The target is a DUF2197 domain-containing protein from Chloroflexota.

Target sequence: MHVRCTYCRQSNNLSRDFMVQAVAEAQEQKLKYFKVECINCRKLIKVPVSQMKRYVPDLPAQAEEDTA

Starting antibody Fv: VH: QVQLVESGGGVVRPGRSLRLSCAASGFTFRFYAMNWVRQAPGKGLEWVAYISYDGYNKYYRDSVKGRFTISRDDSKNTLYLQMNSLRTEDTAVYYCARNLLDLRDDPDYQTGLDVWGLGTTVTVSS VL: DIVMTQSPLSLSVTPGEPASISCRSSQSVVDSSGLNRLDWYLQKPGHSPQLLIYLASNRASGVPDRFSGSGSGTEYTLKISRVEAEDVGVYYCMQEVTRPDTFGQGTKLEIK

Backbone model:
């Protein structure tokens, strides 16, 4: 998945393995956004967890129960 | 425990090679950009190299460019520094350090090297 | 390369008294978003460095509130409101606005 930095326009590539781990971490911590450091300008890019989930749809949906 | 542990330092003659390793534990290594920083005996800190979280972007200080290679193996939670054509001025303690990333903190601006290893000593002498 | 100049290079402080360390850059360390990309580190004797302050004024996790950072542009200050024995070591500023990242030469803090 490609995410363009909102500050410097650098394209940041999120691998499938990265997104699998990031979605799992976000579900455990109940995050709506994951943060990624831009490889160029070092600023944090917010990536919606819902957007990453489209690449890893087989993960458990336990985060919804944890947010009650 | 969030921890970085360097290894691979030693005493070598000029022109030789060493490979430093930095083992990460207690955090998800693949989320973090990583750095090497060195300190010559009795001197201050000097940034050496950077690698992005995805491994594609690498930056080096000019004095090591072409001789040193930073790399990462996310399956082993390990950062590397391959040091070729070593010179006496490369003598230092080498630290690995990670960029700050706090997923819970309110956004936007987090910088600095928040976790450092214990260091590994490289001595290059005739 | 951006040159970072610290003053003083050495500081001897009575416990409980305040301390102030300045850092001056050869160029602005303010990024395109207006952030002061200046960090402070402490290296205690025999230890690796630890992050104290990032983005000029934000305390890192676990850093006591007696440490504070301020400044903008090319001039930055680290203040310790009441120096304690555990604060002994060498303090470094670092800029990260332009690669290569560069450190100041260090300020050694000692207890009188």
């Amino acid at each position: 998945m490609h995410v363009r930095c909102t500050y410097c326009r650098q394209s940041n590539n999120l691998s499938r393995d990265f997104m699998v781990q990031a979605v799992a971490e976000a579900q455990e911590q109940k995050l709506k956004y994951f943060k990624v450091e831009c490889i160029n300008c070092r600023k944090l890019i917010k990536v919606p967890v819902s957007q990453m989930k489209r690449y890893v749809p087989d993960l458990p949906a336990q985060a919804e129960e944890d947010t009650a | 425990q969030v921890q970085l542990v360097e290894s691979g330092g030693g005493v070598v003659r000029p022109g030789r090679s060493l490979r430093l390793s930095c083992a990460a534990s207690g955090f998800t290594f693949r989320f973090y950009a990583m750095n090497w920083v060195r300190q010559a005996p009795g001197k201050g800190l000097e940034w050496v190299a950077y690698i992005s979280y995805d491994g594609y972007n690498k930056y080096y200080r000019d004095s090591v460019k072409g001789r040193f290679t930073i790399s990462r193996d996310d399956s082993k939670n390990t950062l590397y520094l391959q040091m070729n054509s070593l010179r006496t001025e490369d003598t230092a303690v080498y630290y690995c350090a990670r960029n700050l990333l706090d997923l819970r903190d309110d956004p936007d601006y987090q910088t600095g090297l928040d976790v450092w290893g214990l260091g590994t000593t490289v001595t290059v002498s005739s | 390369d951006i040159v970072m100049t610290q003053s003083p290079l050495s500081l001897s402080v009575t416990p409980g008294e305040p301390a102030s360390i300045s850092c001056r850059s050869s160029q602005s360390v303010v990024d395109s978003s207006g952030l002061n990309r200046l960090d402070w580190y402490l290296q205690k004797p025999g230890h690796s460095p630890q992050l104290l302050i990032y983005l000029a004024s934000n305390r890192a996790s676990g850093v006591p509130d007696r440490f504070s950072g301020s400044g903008s542009g090319t001039e930055y200050t680290l203040k310790i409101s009441r120096v304690e024995a555990e604060d002994v070591g060498v303090y470094y500023c670092m800029q990260e606005v332009t690669r290569p990242d560069t450190f100041g030469q260090g300020t050694k803090l000692e207890i009188k």

All structures and binding changes here come from a computational model that judges predicted interfaces, and none has been measured.

VH L101V (each chain is numbered sequentially) sends predicted binding far below that of the starting design, which remains the incumbent. VH Leu101, in CDR-H3, rests against target Lys35 and Leu44. Valine is also hydrophobic, but it is shorter and branches closer to the backbone, so it may not reach them. The variant has no reliable bound structure in which to check this.

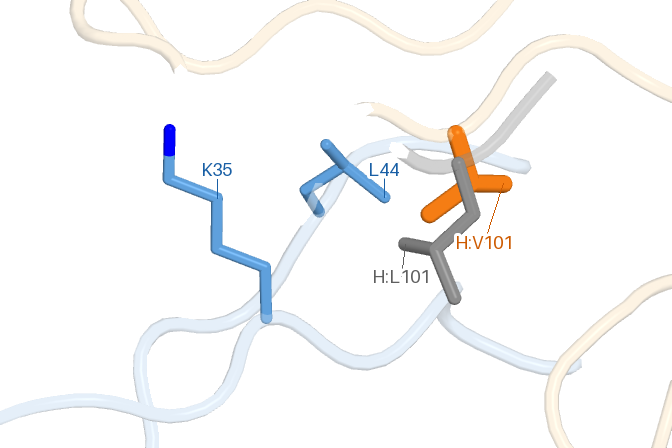
VH L101V beside target Lys35 and Leu44, with the old side chain gray, the new one orange and the target's residues blue. Each close-up shows one of several predicted models, with close polar atoms joined by dashes; some don't hold up in repeat predictions, and the text doesn't count them.

With VH F31K and VH Y56T, the binder is predicted to hold the target far less firmly. VH Phe31, in CDR-H1, lies against target Phe18, Gln21, Ala22, Glu25 and Phe34, while VH Tyr56, in CDR-H2, has no consistent partner. Putting charged lysine among aromatic rings is the likelier problem, but the substitutions come together and the variant cannot be placed with confidence.

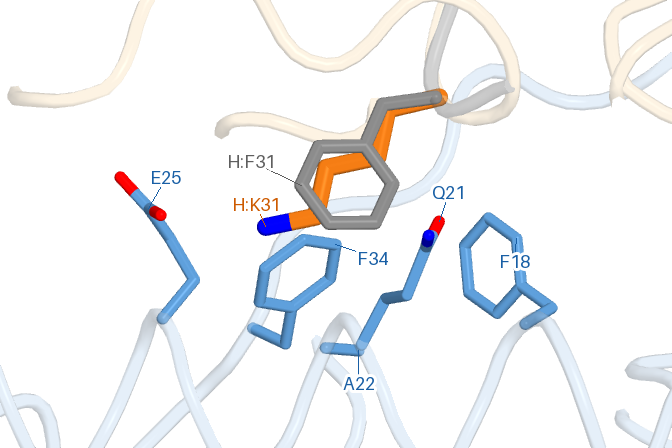
VH F31K, laid onto the incumbent's pose, with target Phe18, Gln21, Ala22, Glu25 and Phe34.

The variant carrying VH F31L and VH Y53S is modelled as much looser than the incumbent. VH Tyr53, in CDR-H2, covers target Leu14, Phe18, Val36 and Ile39, next to the patch under VH Phe31. Removing both rings probably gives up considerable hydrophobic packing, although no dependable pose emerges to show which loss matters more.

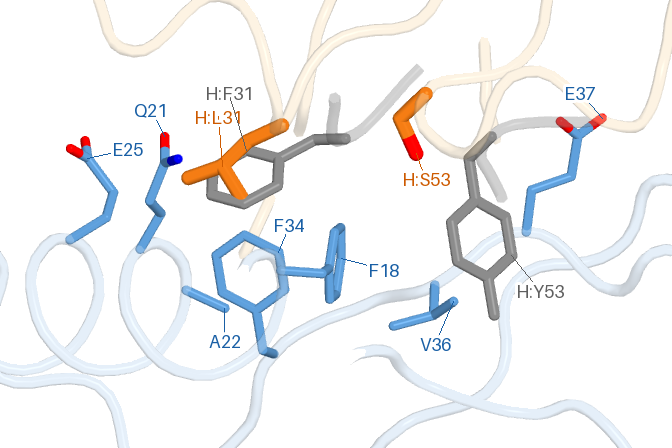
VH F31L and Y53S with target Phe18, Gln21, Ala22, Glu25, Phe34, Val36 and Glu37.

VL E96S raises predicted binding, and this variant becomes the incumbent. In CDR-L3, glutamate forms a salt bridge with target Arg42, whereas serine hydrogen-bonds to that residue through its own backbone. VL Arg37 also ends up near target Arg42. Losing a salt bridge and bringing like charges together would ordinarily look unfavorable, so the contacts do not explain the gain. A smaller side chain may simply fit more easily.

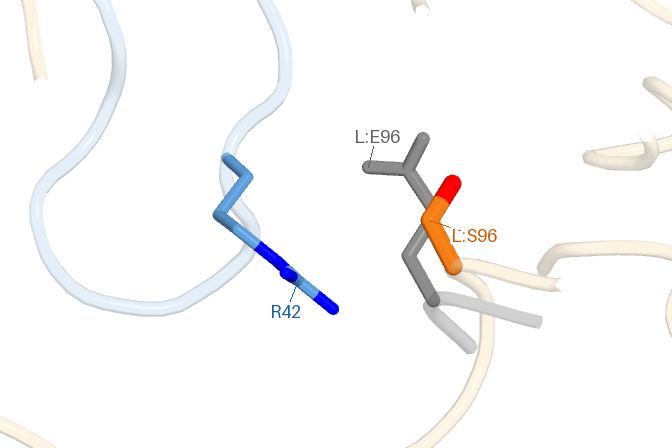
VL E96S beside target Arg42.

With VH F31Q, the binder's predicted hold is far weaker. This time the VH Phe31 ring is removed on its own, and that is enough to leave the bound arrangement uncertain. Glutamine is flexible and polar, and presumably a poor replacement for a flat, nonpolar surface against target Phe18 and Phe34.

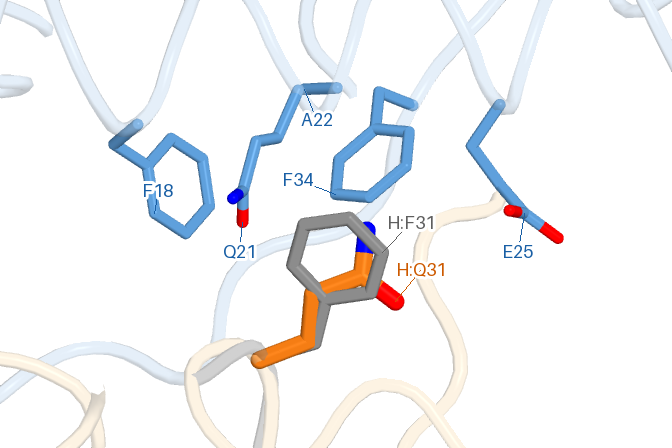
VH F31Q, laid onto the incumbent's pose, with target Phe18, Gln21, Ala22, Glu25 and Phe34.

The VL S96Q variant is expected to bind more loosely than the incumbent. Glutamine keeps the backbone hydrogen bond to target Arg42, while elsewhere VH Arg104 loses its packing against target Gln29. Serine now outranks both glutamate and its neutral counterpart, which suggests that small size, more than loss of charge, is its advantage.

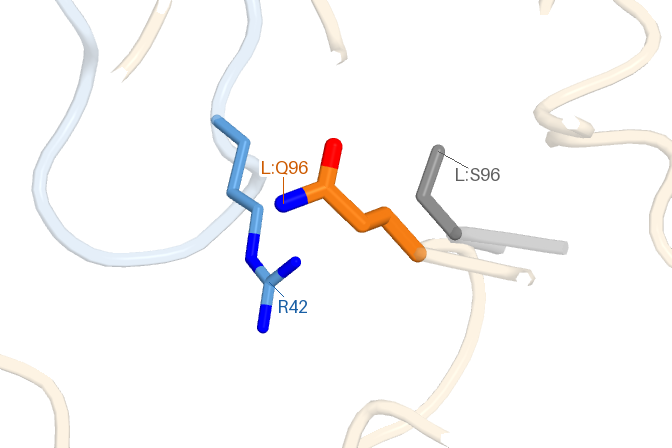
VL S96Q beside target Arg42.

VH A33H lowers predicted binding sharply. VH Ala33, in CDR-H1, only grazes target Glu37, but little contact need not mean spare room. A histidine ring may crowd the target or neighboring binder loops, though there is no trustworthy model of the complex to confirm a clash.

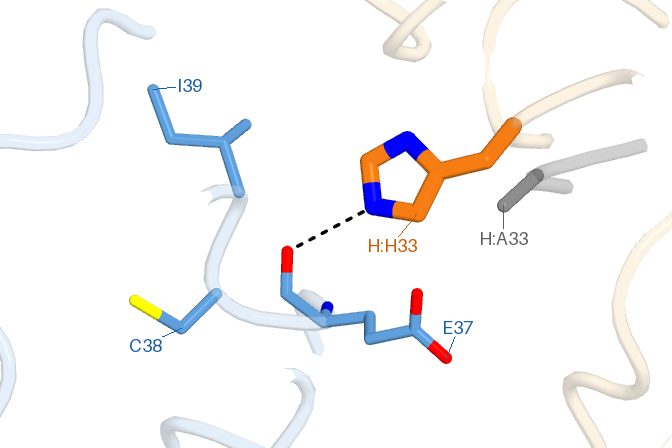
VH A33H with target Glu37, Cys38 and Ile39.

With VH S52T and VH P107G, the binder is predicted to grip far more firmly, and both substitutions pass into the new incumbent. In CDR-H2, threonine lies against target Ile39 just as serine does. In CDR-H3, proline merely brushes target Lys35, whereas glycine hydrogen-bonds to it through the binder's backbone. VH Tyr109 also gains contact with target Lys43.

Some contacts go: the packing of VH Arg30 against target Gln21, the backbone bond from VH Asp102 to target Lys35, and the salt bridge from VL Asp31 to target Lys43. Glycine may free the loop to settle around target Lys35, and threonine's extra methyl may improve packing, but neither can be credited separately.

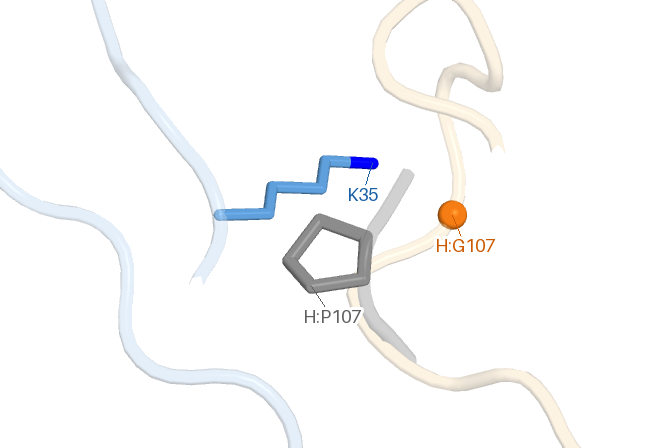
VH P107G beside target Lys35, with the earlier binder laid onto the new pose.

The VH D105W variant is computed to be far looser than this incumbent. VH Asp105, in CDR-H3, bonds to target Lys35 through its backbone, while tryptophan hardly reaches that lysine. VH Arg30 regains its packing, but VH Tyr50, Arg104 and Tyr109 lose interactions with target Arg42, Gln29 and Tyr7, respectively. Such scattered losses suggest that the bulky ring reshapes the loop. Even a backbone contact can depend on the side chain.

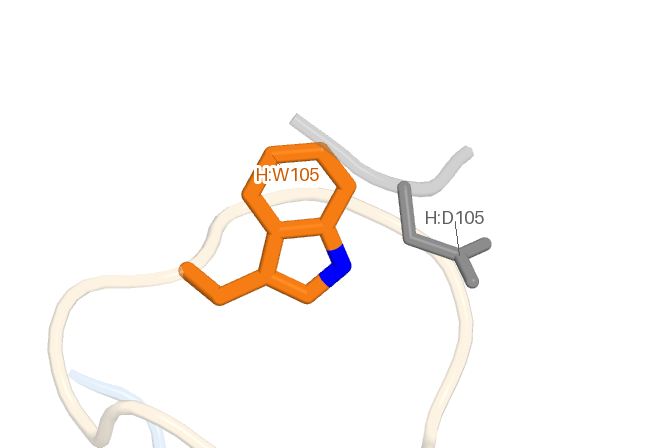
VH D105W, with the earlier binder laid onto the new pose and no target residue near enough to draw.

VH N99D together with VH Q110K brings predicted binding far down. In the incumbent's CDR-H3, VH Asn99 hydrogen-bonds to target Glu37 and VH Gln110 leans on target Leu44. Aspartate would face another negative charge, and lysine would bring a charge to a hydrophobic contact. Either could hurt, and the variant's placement is too uncertain to distinguish them.

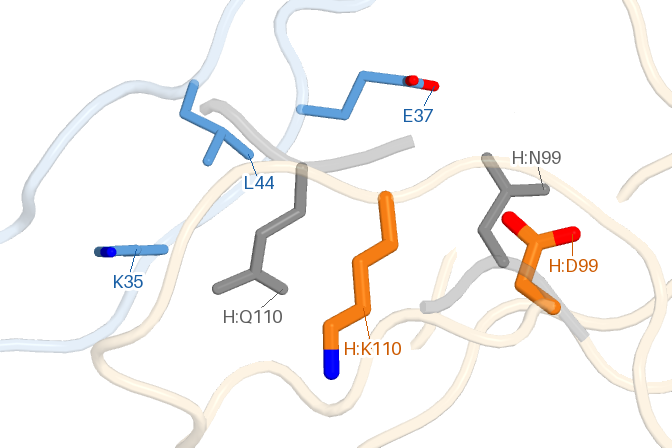
VH N99D and Q110K with target Lys35, Glu37 and Leu44.

With VH L103Q, the binder is expected to hold more firmly, making this the new incumbent. Glutamine preserves this CDR-H3 position's packing against target Leu31, Phe34 and Lys35, and adds a hydrogen bond to the backbone of that lysine. The salt bridge from VL Asp31 to target Lys43 returns, while VH Tyr109 loses its hydrogen bond to target Tyr7 and its contact with target Lys43. Glutamine plausibly suits the site because its methylene groups still pack while its amide finds a partner.

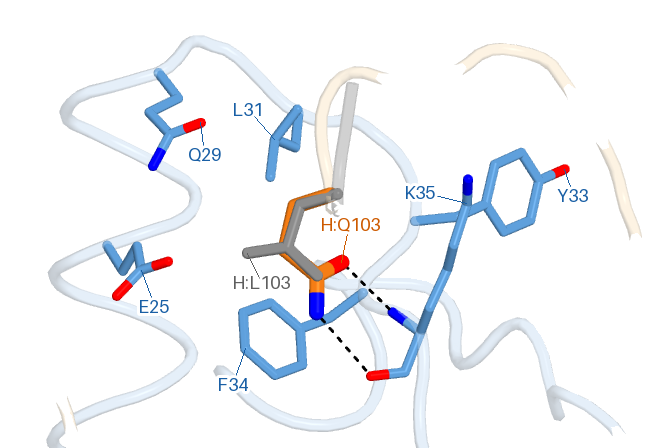
VH L103Q with target Glu25, Gln29, Leu31, Tyr33, Phe34 and Lys35.

Combining VH Y53N with VL S32D gives a variant predicted to be much looser. Where tyrosine covers a hydrophobic patch, asparagine only skims target Val36, Glu37 and Ile39. VH Tyr50 also loses contact with target Arg42, and VH Asn57 its bond to the backbone of target Ile39. In CDR-L1, aspartate turns a hydrogen bond with target Lys43 into a salt bridge. The likely reading is that the lost aromatic packing outweighs anything this charge pair offers.

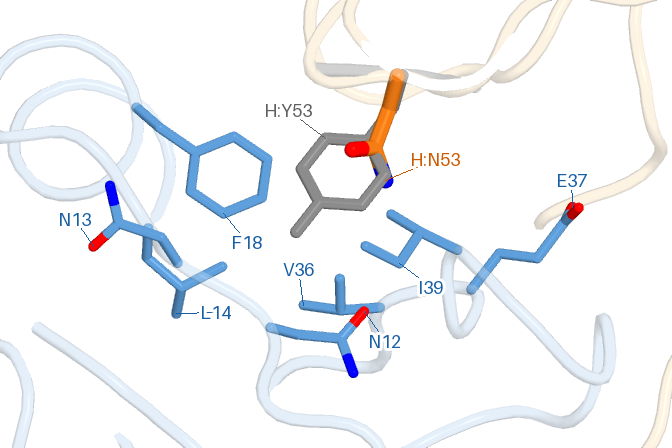
VH Y53N with target residues including Leu14, Phe18, Val36, Glu37 and Ile39.

VH D108T paired with VL R37W cuts predicted binding steeply. Threonine cannot keep the salt bridge from VH Asp108, in CDR-H3, to target Lys46. Tryptophan removes a CDR-L1 positive charge near target Arg42, but introduces a broad, rigid ring. Without a credible pose, the lost charge pair and crowding both remain possible causes.

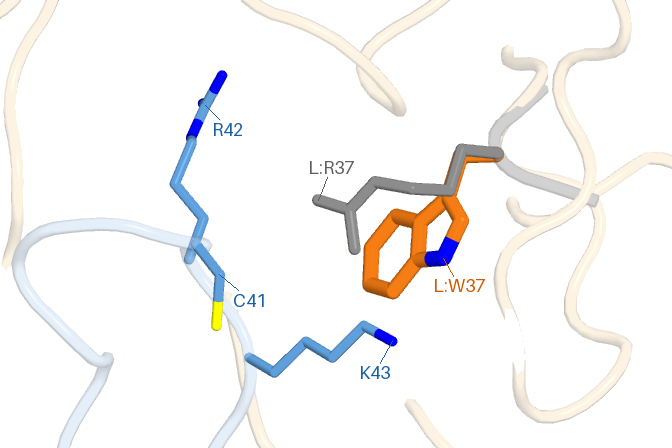
VL R37W with target Cys41, Arg42 and Lys43.

With VH R30E and VH L101F, the modelled hold is far weaker. VH Arg30, in CDR-H1, lies along target Asp17 and Phe18 and hydrogen-bonds to target Gln21. Glutamate touches only that glutamine, and may be repelled by target Asp17. Phenylalanine at VH 101 keeps leucine's partners, but VH Arg104, VH Tyr109 and VL Ser32 lose contacts with target Gln29, Tyr7 and Lys43, respectively. The charge reversal, the added bulk or both could be responsible.

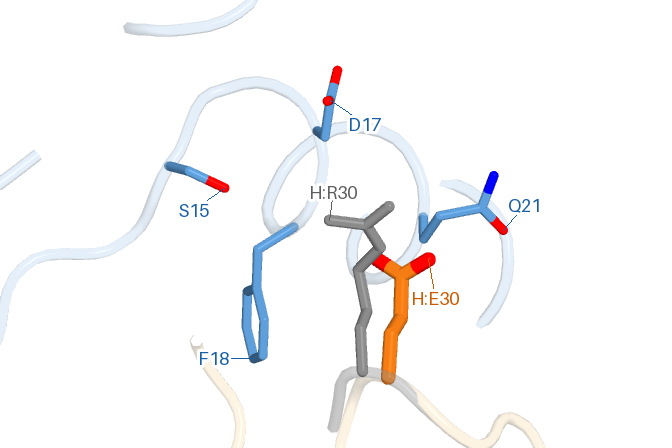
VH R30E with target Ser15, Asp17, Phe18 and Gln21.

The variant with VH F31L alone is predicted to be looser than the incumbent. Leucine meets the same target residues as phenylalanine, and VH Arg104 gains a backbone bond to target Lys35. However, VH Arg30 and Asn57 lose their hydrogen bonds to target Gln21 and Ile39, and VH Leu101 comes away from target Lys35. The penalty is milder than glutamine's on an earlier incumbent, suggesting that hydrophobicity supplies part of what the ring provides.

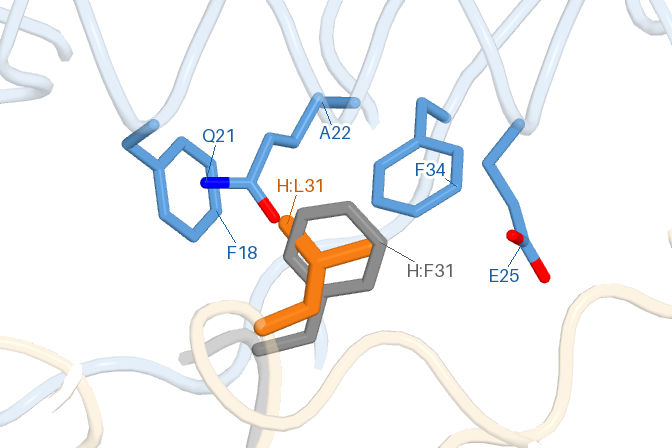
VH F31L with target Phe18, Gln21, Ala22, Glu25 and Phe34.

VH D106N leaves predicted binding about level, so the incumbent stays. This CDR-H3 aspartate makes only glancing contact with target Lys35 and Lys46, and asparagine makes none that persists. Its charge seems to contribute little despite the nearby lysines.

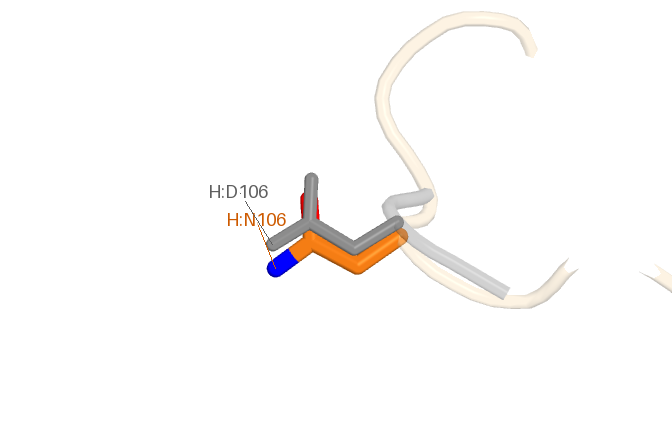
VH D106N, with no target residue near enough to draw.

With VH R30F and VH F31N, the binder is expected to hold less firmly. Asparagine retains only target Phe18 and Phe34, while the new phenylalanine reaches both of these as well as target Gln21 and Ala22. VH Thr28 shifts its packing from target Gln21 to Glu25, VL Ser33 gains packing against target Lys43, and VH Tyr53 loses target Leu14 and Ile39. A ring at VH 30 may partly stand in for the one at VH 31, at the price of disturbing the adjacent patch.

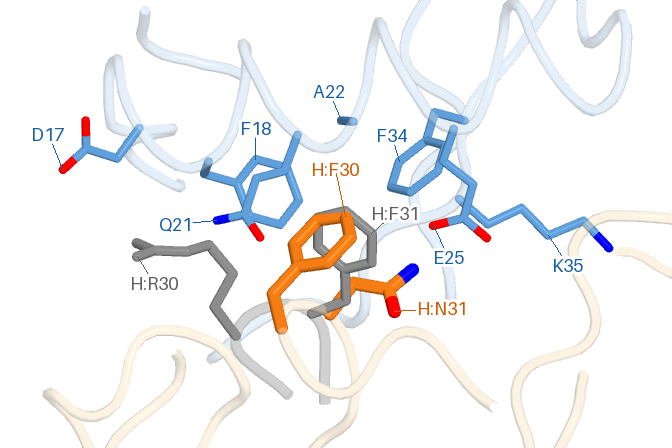
VH R30F and F31N with target Asp17, Phe18, Gln21, Ala22, Glu25, Phe34 and Lys35.

The best design overall carries VL E96S with VH S52T, L103Q and P107G, and its predicted binding is far better than the starting design's.

Final sequence: VH: QVQLVESGGGVVRPGRSLRLSCAASGFTFRFYAMNWVRQAPGKGLEWVAYITYDGYNKYYRDSVKGRFTISRDDSKNTLYLQMNSLRTEDTAVYYCARNLLDQRDDGDYQTGLDVWGLGTTVTVSS VL: DIVMTQSPLSLSVTPGEPASISCRSSQSVVDSSGLNRLDWYLQKPGHSPQLLIYLASNRASGVPDRFSGSGSGTEYTLKISRVEAEDVGVYYCMQSVTRPDTFGQGTKLEIK

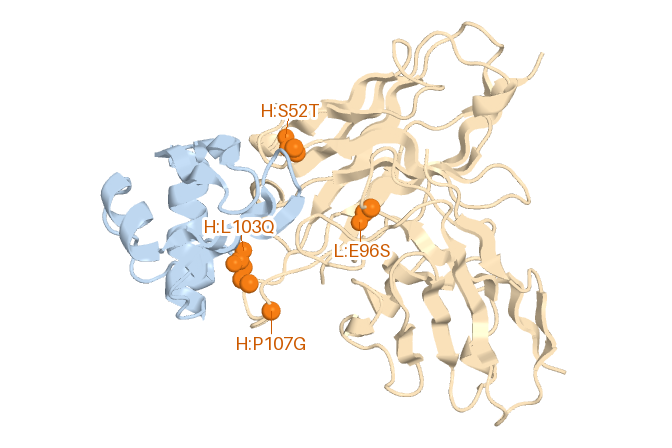
The whole final complex, with the target pale blue, the binder pale orange and the side chains that differ from the start as orange spheres.

Against this target, the predictions favor aromatic rings at VH 31 and VH 53, covering the hydrophobic surface around target Phe18, Phe34, Val36 and Ile39. The evidence is firmer for VH Phe31, since VH Tyr53 is only ever changed alongside another residue. Around target Lys35, they favor leucine at VH 101, a glutamine that both packs and hydrogen-bonds at VH 103, and a CDR-H3 backbone able to engage the lysine from Asp105 and Gly107. That glycine is supported only jointly with threonine at VH 52. Beside target Arg42, they prefer a small serine at VL 96.

Paired substitutions give more tentative support for keeping VH Arg30 near target Asp17 and Gln21, neutral VH Asn99 at target Glu37, and acidic VH Asp108 at target Lys46. The predictions argue against polar replacements for the aromatic anchors, bulky rings at VH 33 or VH 105, a shorter side chain at VH 101 and, less certainly, new negative charges facing the target's acidic residues.